The target, a PemK-like, MazF-like toxin of a type II toxin-antitoxin system from Alphaproteobacteria: MDRPAPQVGLVIRYDFLWSHERARGYAAGAKERPCVVVAAVTRGPAGETHVLLAPITHAAPRPGAAALAIPPRVARHLGLDDERGYIVADEANTVSWNDPGIVPAMPGERWAYGRLPKGLYEALRSAMLDLVRQGRLTPADREA

The starting design, a 63-residue minibinder: MKPSDYTDEELLEITKEMAKKDPEWRKMYEKFMKEIEKLGSPKAKSKILRHLGFQLFVYNVLR

Computed backbone of the complex, before any changes:
Amino acid sequence: MDRPAPQVGLVIRYDFLWSHERARGYAAGAKERPCVVVAAVTRGPAGETHVLLAPITHAAPRPGAAALAIPPRVARHLGLDDERGYIVADEANTVSWNDPGIVPAMPGERWAYGRLPKGLYEALRSAMLDLVRQGRLTPADREA
Amino acid sequence: MKPSDYTDEELLEITKEMAKKDPEWRKMYEKFMKEIEKLGSPKAKSKILRHLGFQLFVYNVLR
């Protein structure tokens, strides 16, 4: 079972590093979670691909928080553990597509959970871009 | 282009040049520069500058 090519909207399993974990000196996230590929960029002579990942969480966002609810039908289609899922738009990791923290979503079955519906992906992209325009996106570069 | 590919001086130049071209970026750039001016530590200034560089990277990738 091979790692697929990165596509926008693809949902993968990755040990996402939250900003509060990075502030505590952690080099990797505490646990693996579903994450959305928001963008993929290939650069350099070797053609290395880096991805911009946004995390999915079960925690309900606080009022005014930058998160998008995942419709329950979408969560079931993706095979997520709980129908209560939110895509967090104000935190992101950048990482090489070859990073060992990117692992099979369902070992022995499939590498990725699947892809977001186009409309939900576009809503996430727009939300994240709006936060960037406000300087509110909190980064973590796993290779820095 | 990733922020980690650039020195602090290069990031200052790149983010400043974008501020000349893009009014929406300029507003955010000016906010970050005011925040940097309040800090006494070069390390603290560098951290804020690196956040600004990341905003520019994502802005260019998503827009």

The site combined target strand residues, including Val38, Ala39, His50 and Leu52, with a helix bearing Met128, Leu129 and Val132 and the following loop from Gly135 to Pro139. The binder laid its third helix across this largely nonpolar surface, flanked by its second helix and N-terminal loop. All structures and binding outcomes described here were computed rather than measured. Each round made one edit to the reference, meaning the best design so far.

In round 1, H51F rendered the binder neither more nor less potent in predicted binding. His51, on the binder's third helix, had rested against target Pro139. Phenylalanine kept that contact and also reached target Gly135 and Leu137, but the wider coverage brought no evident benefit, and histidine stayed.

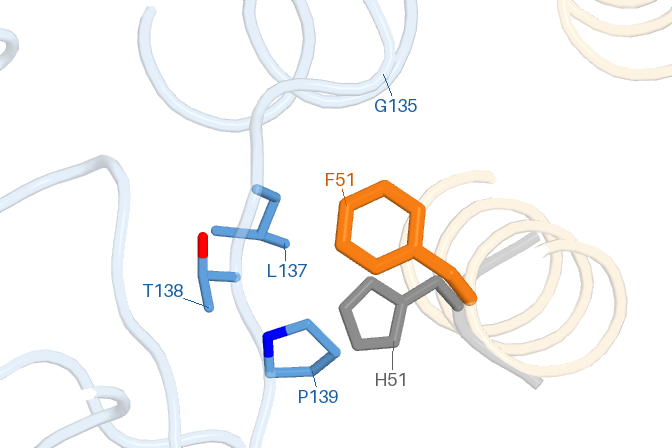
H51F is shown with the old side chain gray, the new one orange, and target Gly135, Leu137, Thr138 and Pro139 blue. Throughout, dashed lines are the polar contacts of just the one model drawn; some don't hold up in repeat predictions, and the text doesn't count them.

With L62E in round 2, predicted affinity fell far below that of the reference. Near the end of the third helix, Leu62 had nestled among target Val38, Met128 and Leu129, its backbone hydrogen-bonded to target Arg125. The variant could not be placed reliably on the target, probably because burying a carboxylate among nonpolar groups is costly.

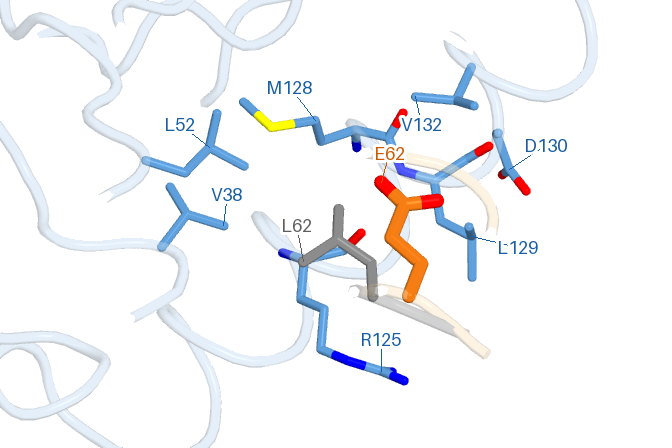
L62E is overlaid on the earlier design's pose beside target Val38, Arg125, Met128 and Leu129.

The K2R variant of round 3 was predicted to bind about as well as the reference. In the binder's N-terminal loop, arginine reproduced lysine's packing and hydrogen bond with target His50 and its salt bridge to target Glu143. One long cation apparently stood in for another, and the edit was not kept.

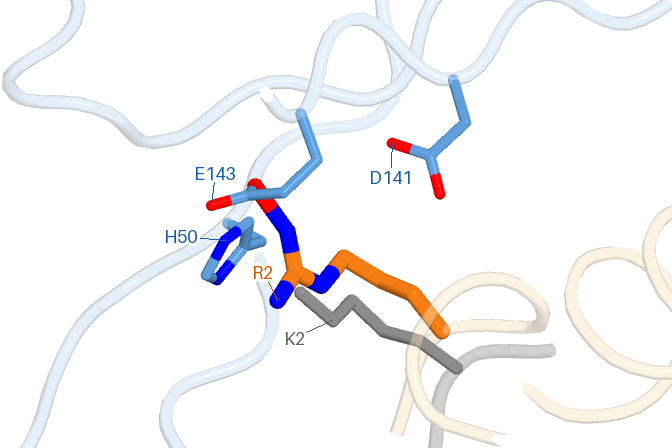
K2R appears with target His50, Asp141 and Glu143.

Round 4 built V58R from the reference, giving a far weaker predicted binder. Val58 of the third helix had sat between target Leu52, Val132 and Leu137. No dependable bound arrangement emerged with arginine, whose length and charge likely suited that hydrophobic hollow poorly.

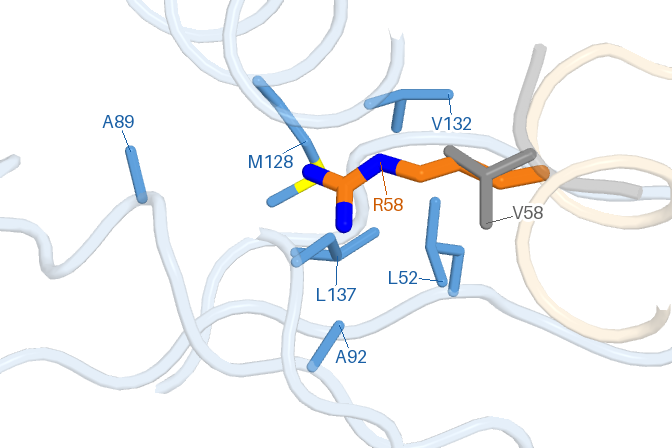
V58R is superimposed on the earlier design's pose near target Leu52, Met128, Val132 and Leu137.

When Q55L was introduced in round 5, the prediction was much tighter binding. Gln55 of the third helix had touched target Gly135 and Leu137 and hydrogen-bonded to the latter's backbone. Leucine gave up the bond, kept both neighbors and added target Val132. Nonpolar packing was apparently worth more here than a polar bond that must compete with water. This variant became the reference.

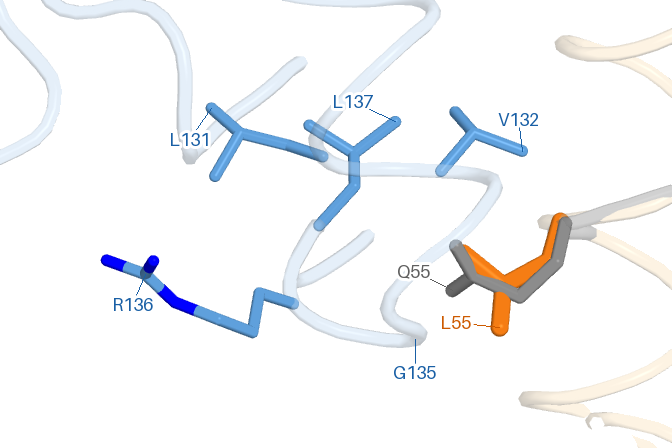
Q55L is drawn with target Val132, Gly135 and Leu137.

The outcome of H51N in round 6 was a loss of predicted binding. In the new reference, binder His51 hydrogen-bonded to the backbone of target Leu137 while leaning on Pro139. The smaller asparagine lost the bond and only grazed the proline, and binder Phe54 traded target Leu137 for Asp141. A looser hold on the target loop probably explained the decline.

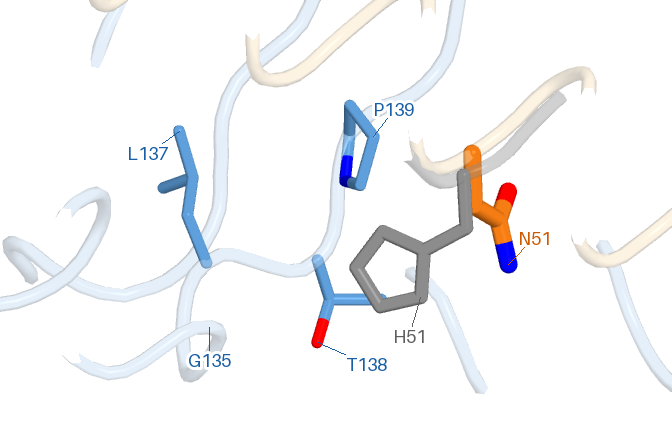
H51N is shown beside target Leu137, Thr138 and Pro139.

In round 7, V61F rendered the binder far less potent in predicted binding. Val61 of the third helix had met target Ala39 and Val41, and phenylalanine additionally reached Ala40, His50 and Leu52. However, binder Lys2, Val58 and Leu62 lost packing against target His50, Met128 and Val38, respectively. Although binder Ser4 picked up target Ala144, the bulky ring seemed to disturb the overall fit.

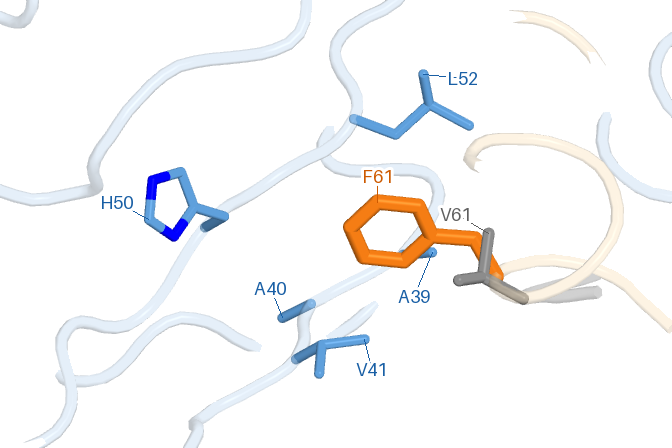
V61F appears with target Ala39, Ala40, Val41, His50 and Leu52.

With K2L in round 8, predicted affinity improved over the reference. Leucine surrendered the salt bridge to target Glu143 but lay against both Arg43 and His50 of the target. Elsewhere, binder Leu62 exchanged packing with target Leu52 for Arg125, and binder Val61 left target Val41. Exposed salt bridges often contribute little, so the new packing may have outweighed the lost charge pair. The edit was carried forward.

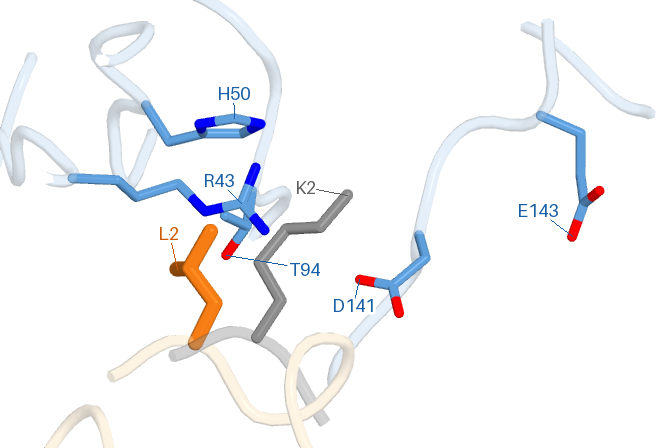
K2L is drawn with target Arg43, His50 and Glu143.

The D5Q variant of round 9 was predicted to bind about equally well. Asp5, in the binder's N-terminal loop, had formed a salt bridge with target Arg43, which glutamine merely brushed. Either that bridge mattered little or a new hydrogen bond from binder Ser4 to target Asp141 compensated. Aspartate remained.

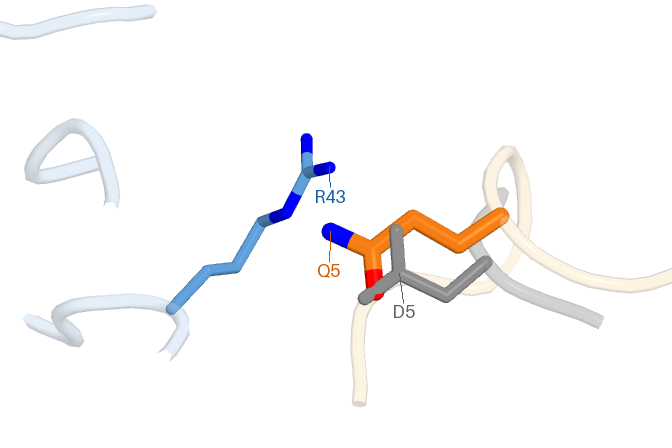
D5Q is shown next to target Arg43.

Round 10 built K31L from the reference, and the modelled binding was neither stronger nor weaker. Lys31 of the second helix had only skimmed target Gln134, and leucine found no lasting partner. Little seemed to be at stake there, and the edit was set aside.

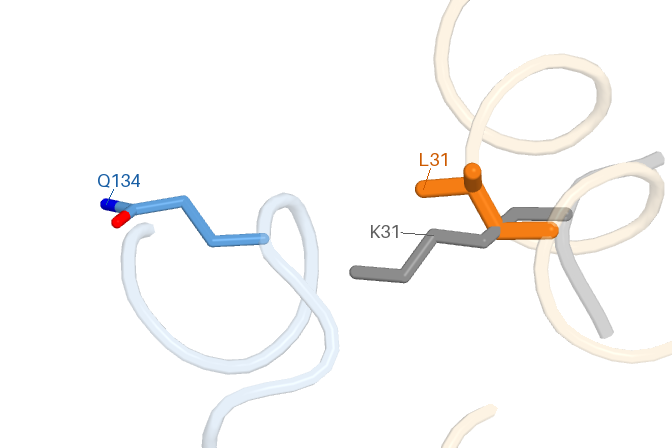
K31L appears with target Gln134.

When L55A was introduced in round 11, the prediction was looser binding. Binder Leu55 had pressed against target Val132 and Leu137, whereas alanine scarcely reached Val132. Binder Tyr59 also lost target Leu129, and binder Met28 shifted from target Gly135 to Arg133. This suggested that leucine's nonpolar bulk was useful in itself, beyond replacing a polar glutamine.

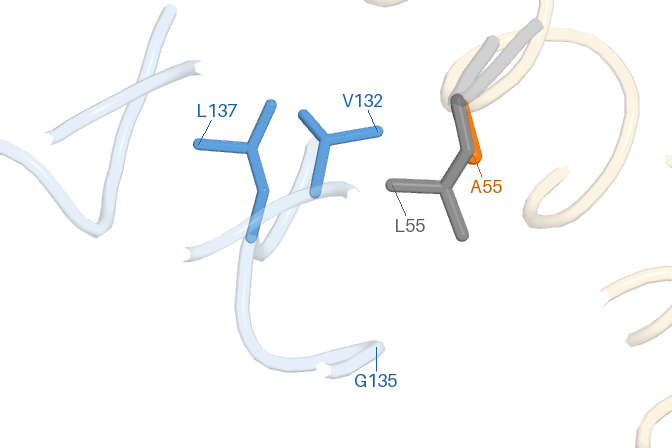
L55A is drawn beside target Val132, Gly135 and Leu137.

The outcome of M28L in round 12 was an improvement in predicted binding. Met28 of the second helix had rested on target Val132 and Gly135, while leucine made only glancing contacts along Val132 to Gly135. These contacts did not explain the gain. The edit joined Q55L and K2L in the reference.

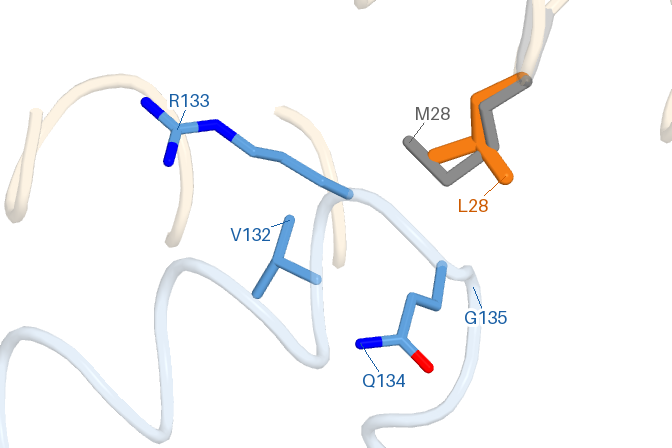
M28L is shown with target Val132, Arg133, Gln134 and Gly135.

In round 13, E37D left predicted potency essentially unchanged. Neither acid at this second-helix position made sustained contact with the target, so shortening the side chain presumably altered little. The reference kept glutamate.

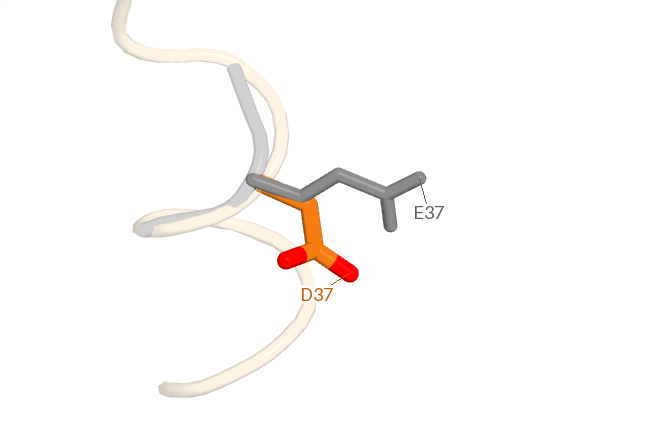
E37D is shown with no target residue near enough to draw.

With H51I in round 14, predicted affinity diminished versus the reference. Isoleucine still met target Pro139, and binder Phe54 gained target Thr94, but a hydrocarbon side chain could not hydrogen-bond to the backbone of target Leu137. As with asparagine, losing that bond, the flat ring or both was the likely cost.

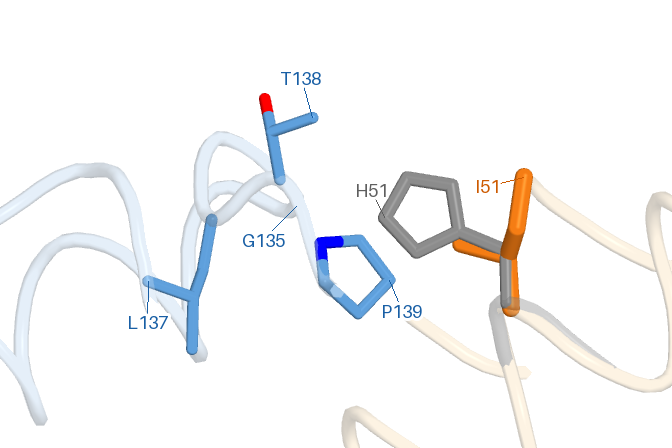
H51I appears beside target Leu137, Thr138 and Pro139.

The V58T variant of round 15 was predicted to bind worse. Binder Val58 had contacted target Leu52, Met128, Val132 and Leu137, and threonine retained only the last two. Because the side chains are similar in shape, the result pointed to the hydroxyl's polarity as the problem, consistent with the larger penalty for arginine.

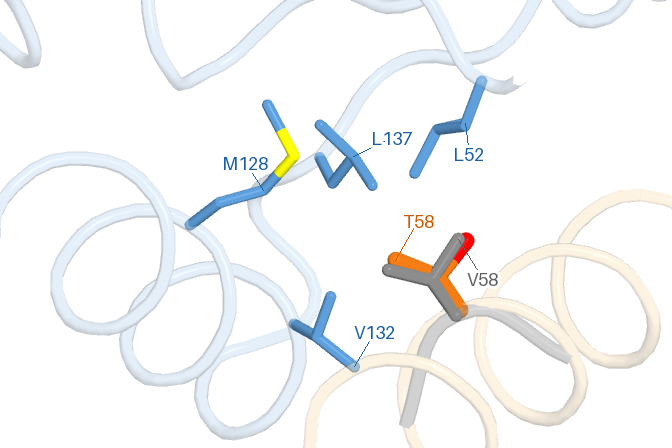
V58T is drawn among target Leu52, Met128, Val132 and Leu137.

Round 16 built F54I from the reference, yielding a much weaker predicted binder. Phe54 of the third helix had spanned target Leu52, Leu137 and Pro139, but isoleucine reached only the proline. Binder His51, Leu55 and Val58 also lost target Pro139, Gly135 and Met128, respectively, although binder Leu62 gained target Leu52. Hydrophobicity alone seemed insufficient without the ring's reach from strand to loop.

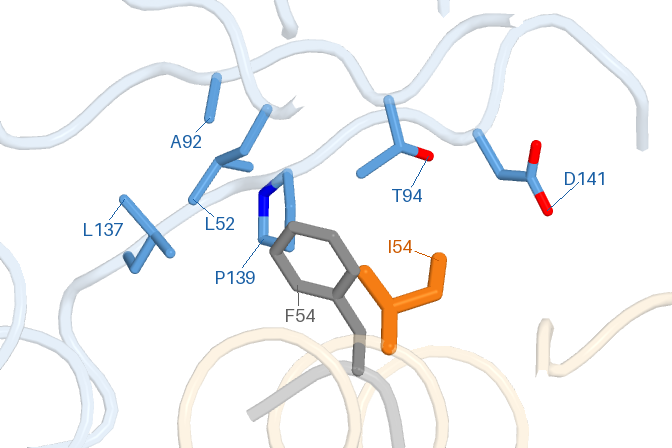
F54I is shown with target Leu52, Thr94, Leu137 and Pro139.

When H51W was introduced in round 17, predicted binding held steady. Like histidine, tryptophan offers an aromatic ring with an NH group, and it preserved both the backbone hydrogen bond to target Leu137 and the contact with Pro139. Its extra size brought no apparent advantage, so histidine stayed.

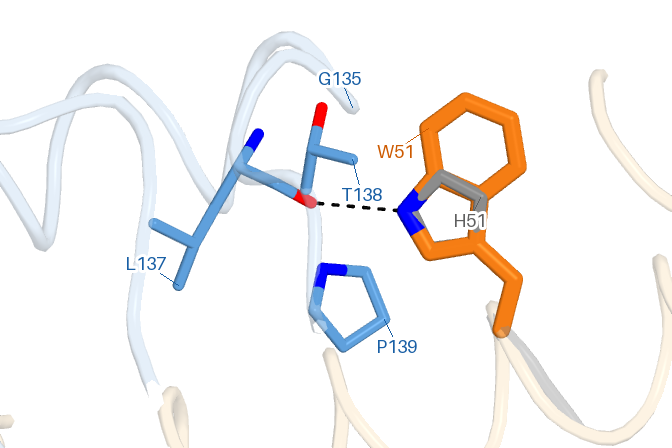
H51W appears with target Leu137, Thr138 and Pro139.

The best design carried K2L, M28L and Q55L and was predicted to bind far better than the start: MLPSDYTDEELLEITKEMAKKDPEWRKLYEKFMKEIEKLGSPKAKSKILRHLGFLLFVYNVLR

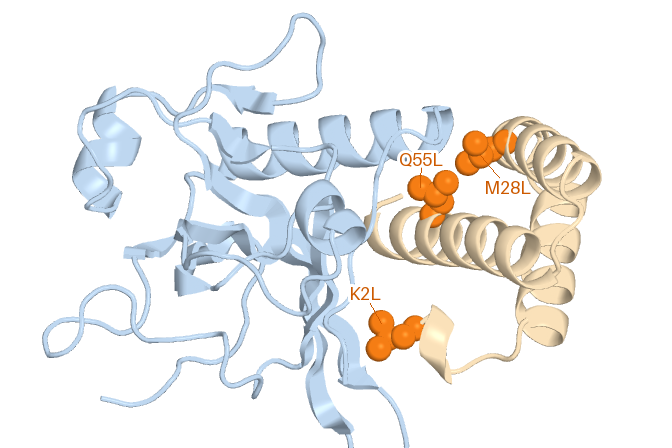
The whole final complex shows the target in pale blue, the binder in pale orange, and the K2L, M28L and Q55L side chains as orange spheres.

Overall, the predictions favored a nonpolar face on the binder's third helix: an aromatic Phe54 bridging target Leu52 and Pro139, Leu55 against target Val132 and Leu137, a compact Val58 in the central hollow, a small Val61 over target Ala39, and Leu62 beside target Met128 and Leu129. At binder position 51, they favored a ring able to hydrogen-bond to the target loop, although phenylalanine was tolerated while binder Gln55 supplied such a bond. At the binder's edges, leucine was preferred at positions 2 and 28, while the edits at 5, 31 and 37 made little difference. The predictions argued against charge at binder positions 58 and 62, even a hydroxyl at 58, a bulky ring at 61, and smaller side chains at 54 and 55.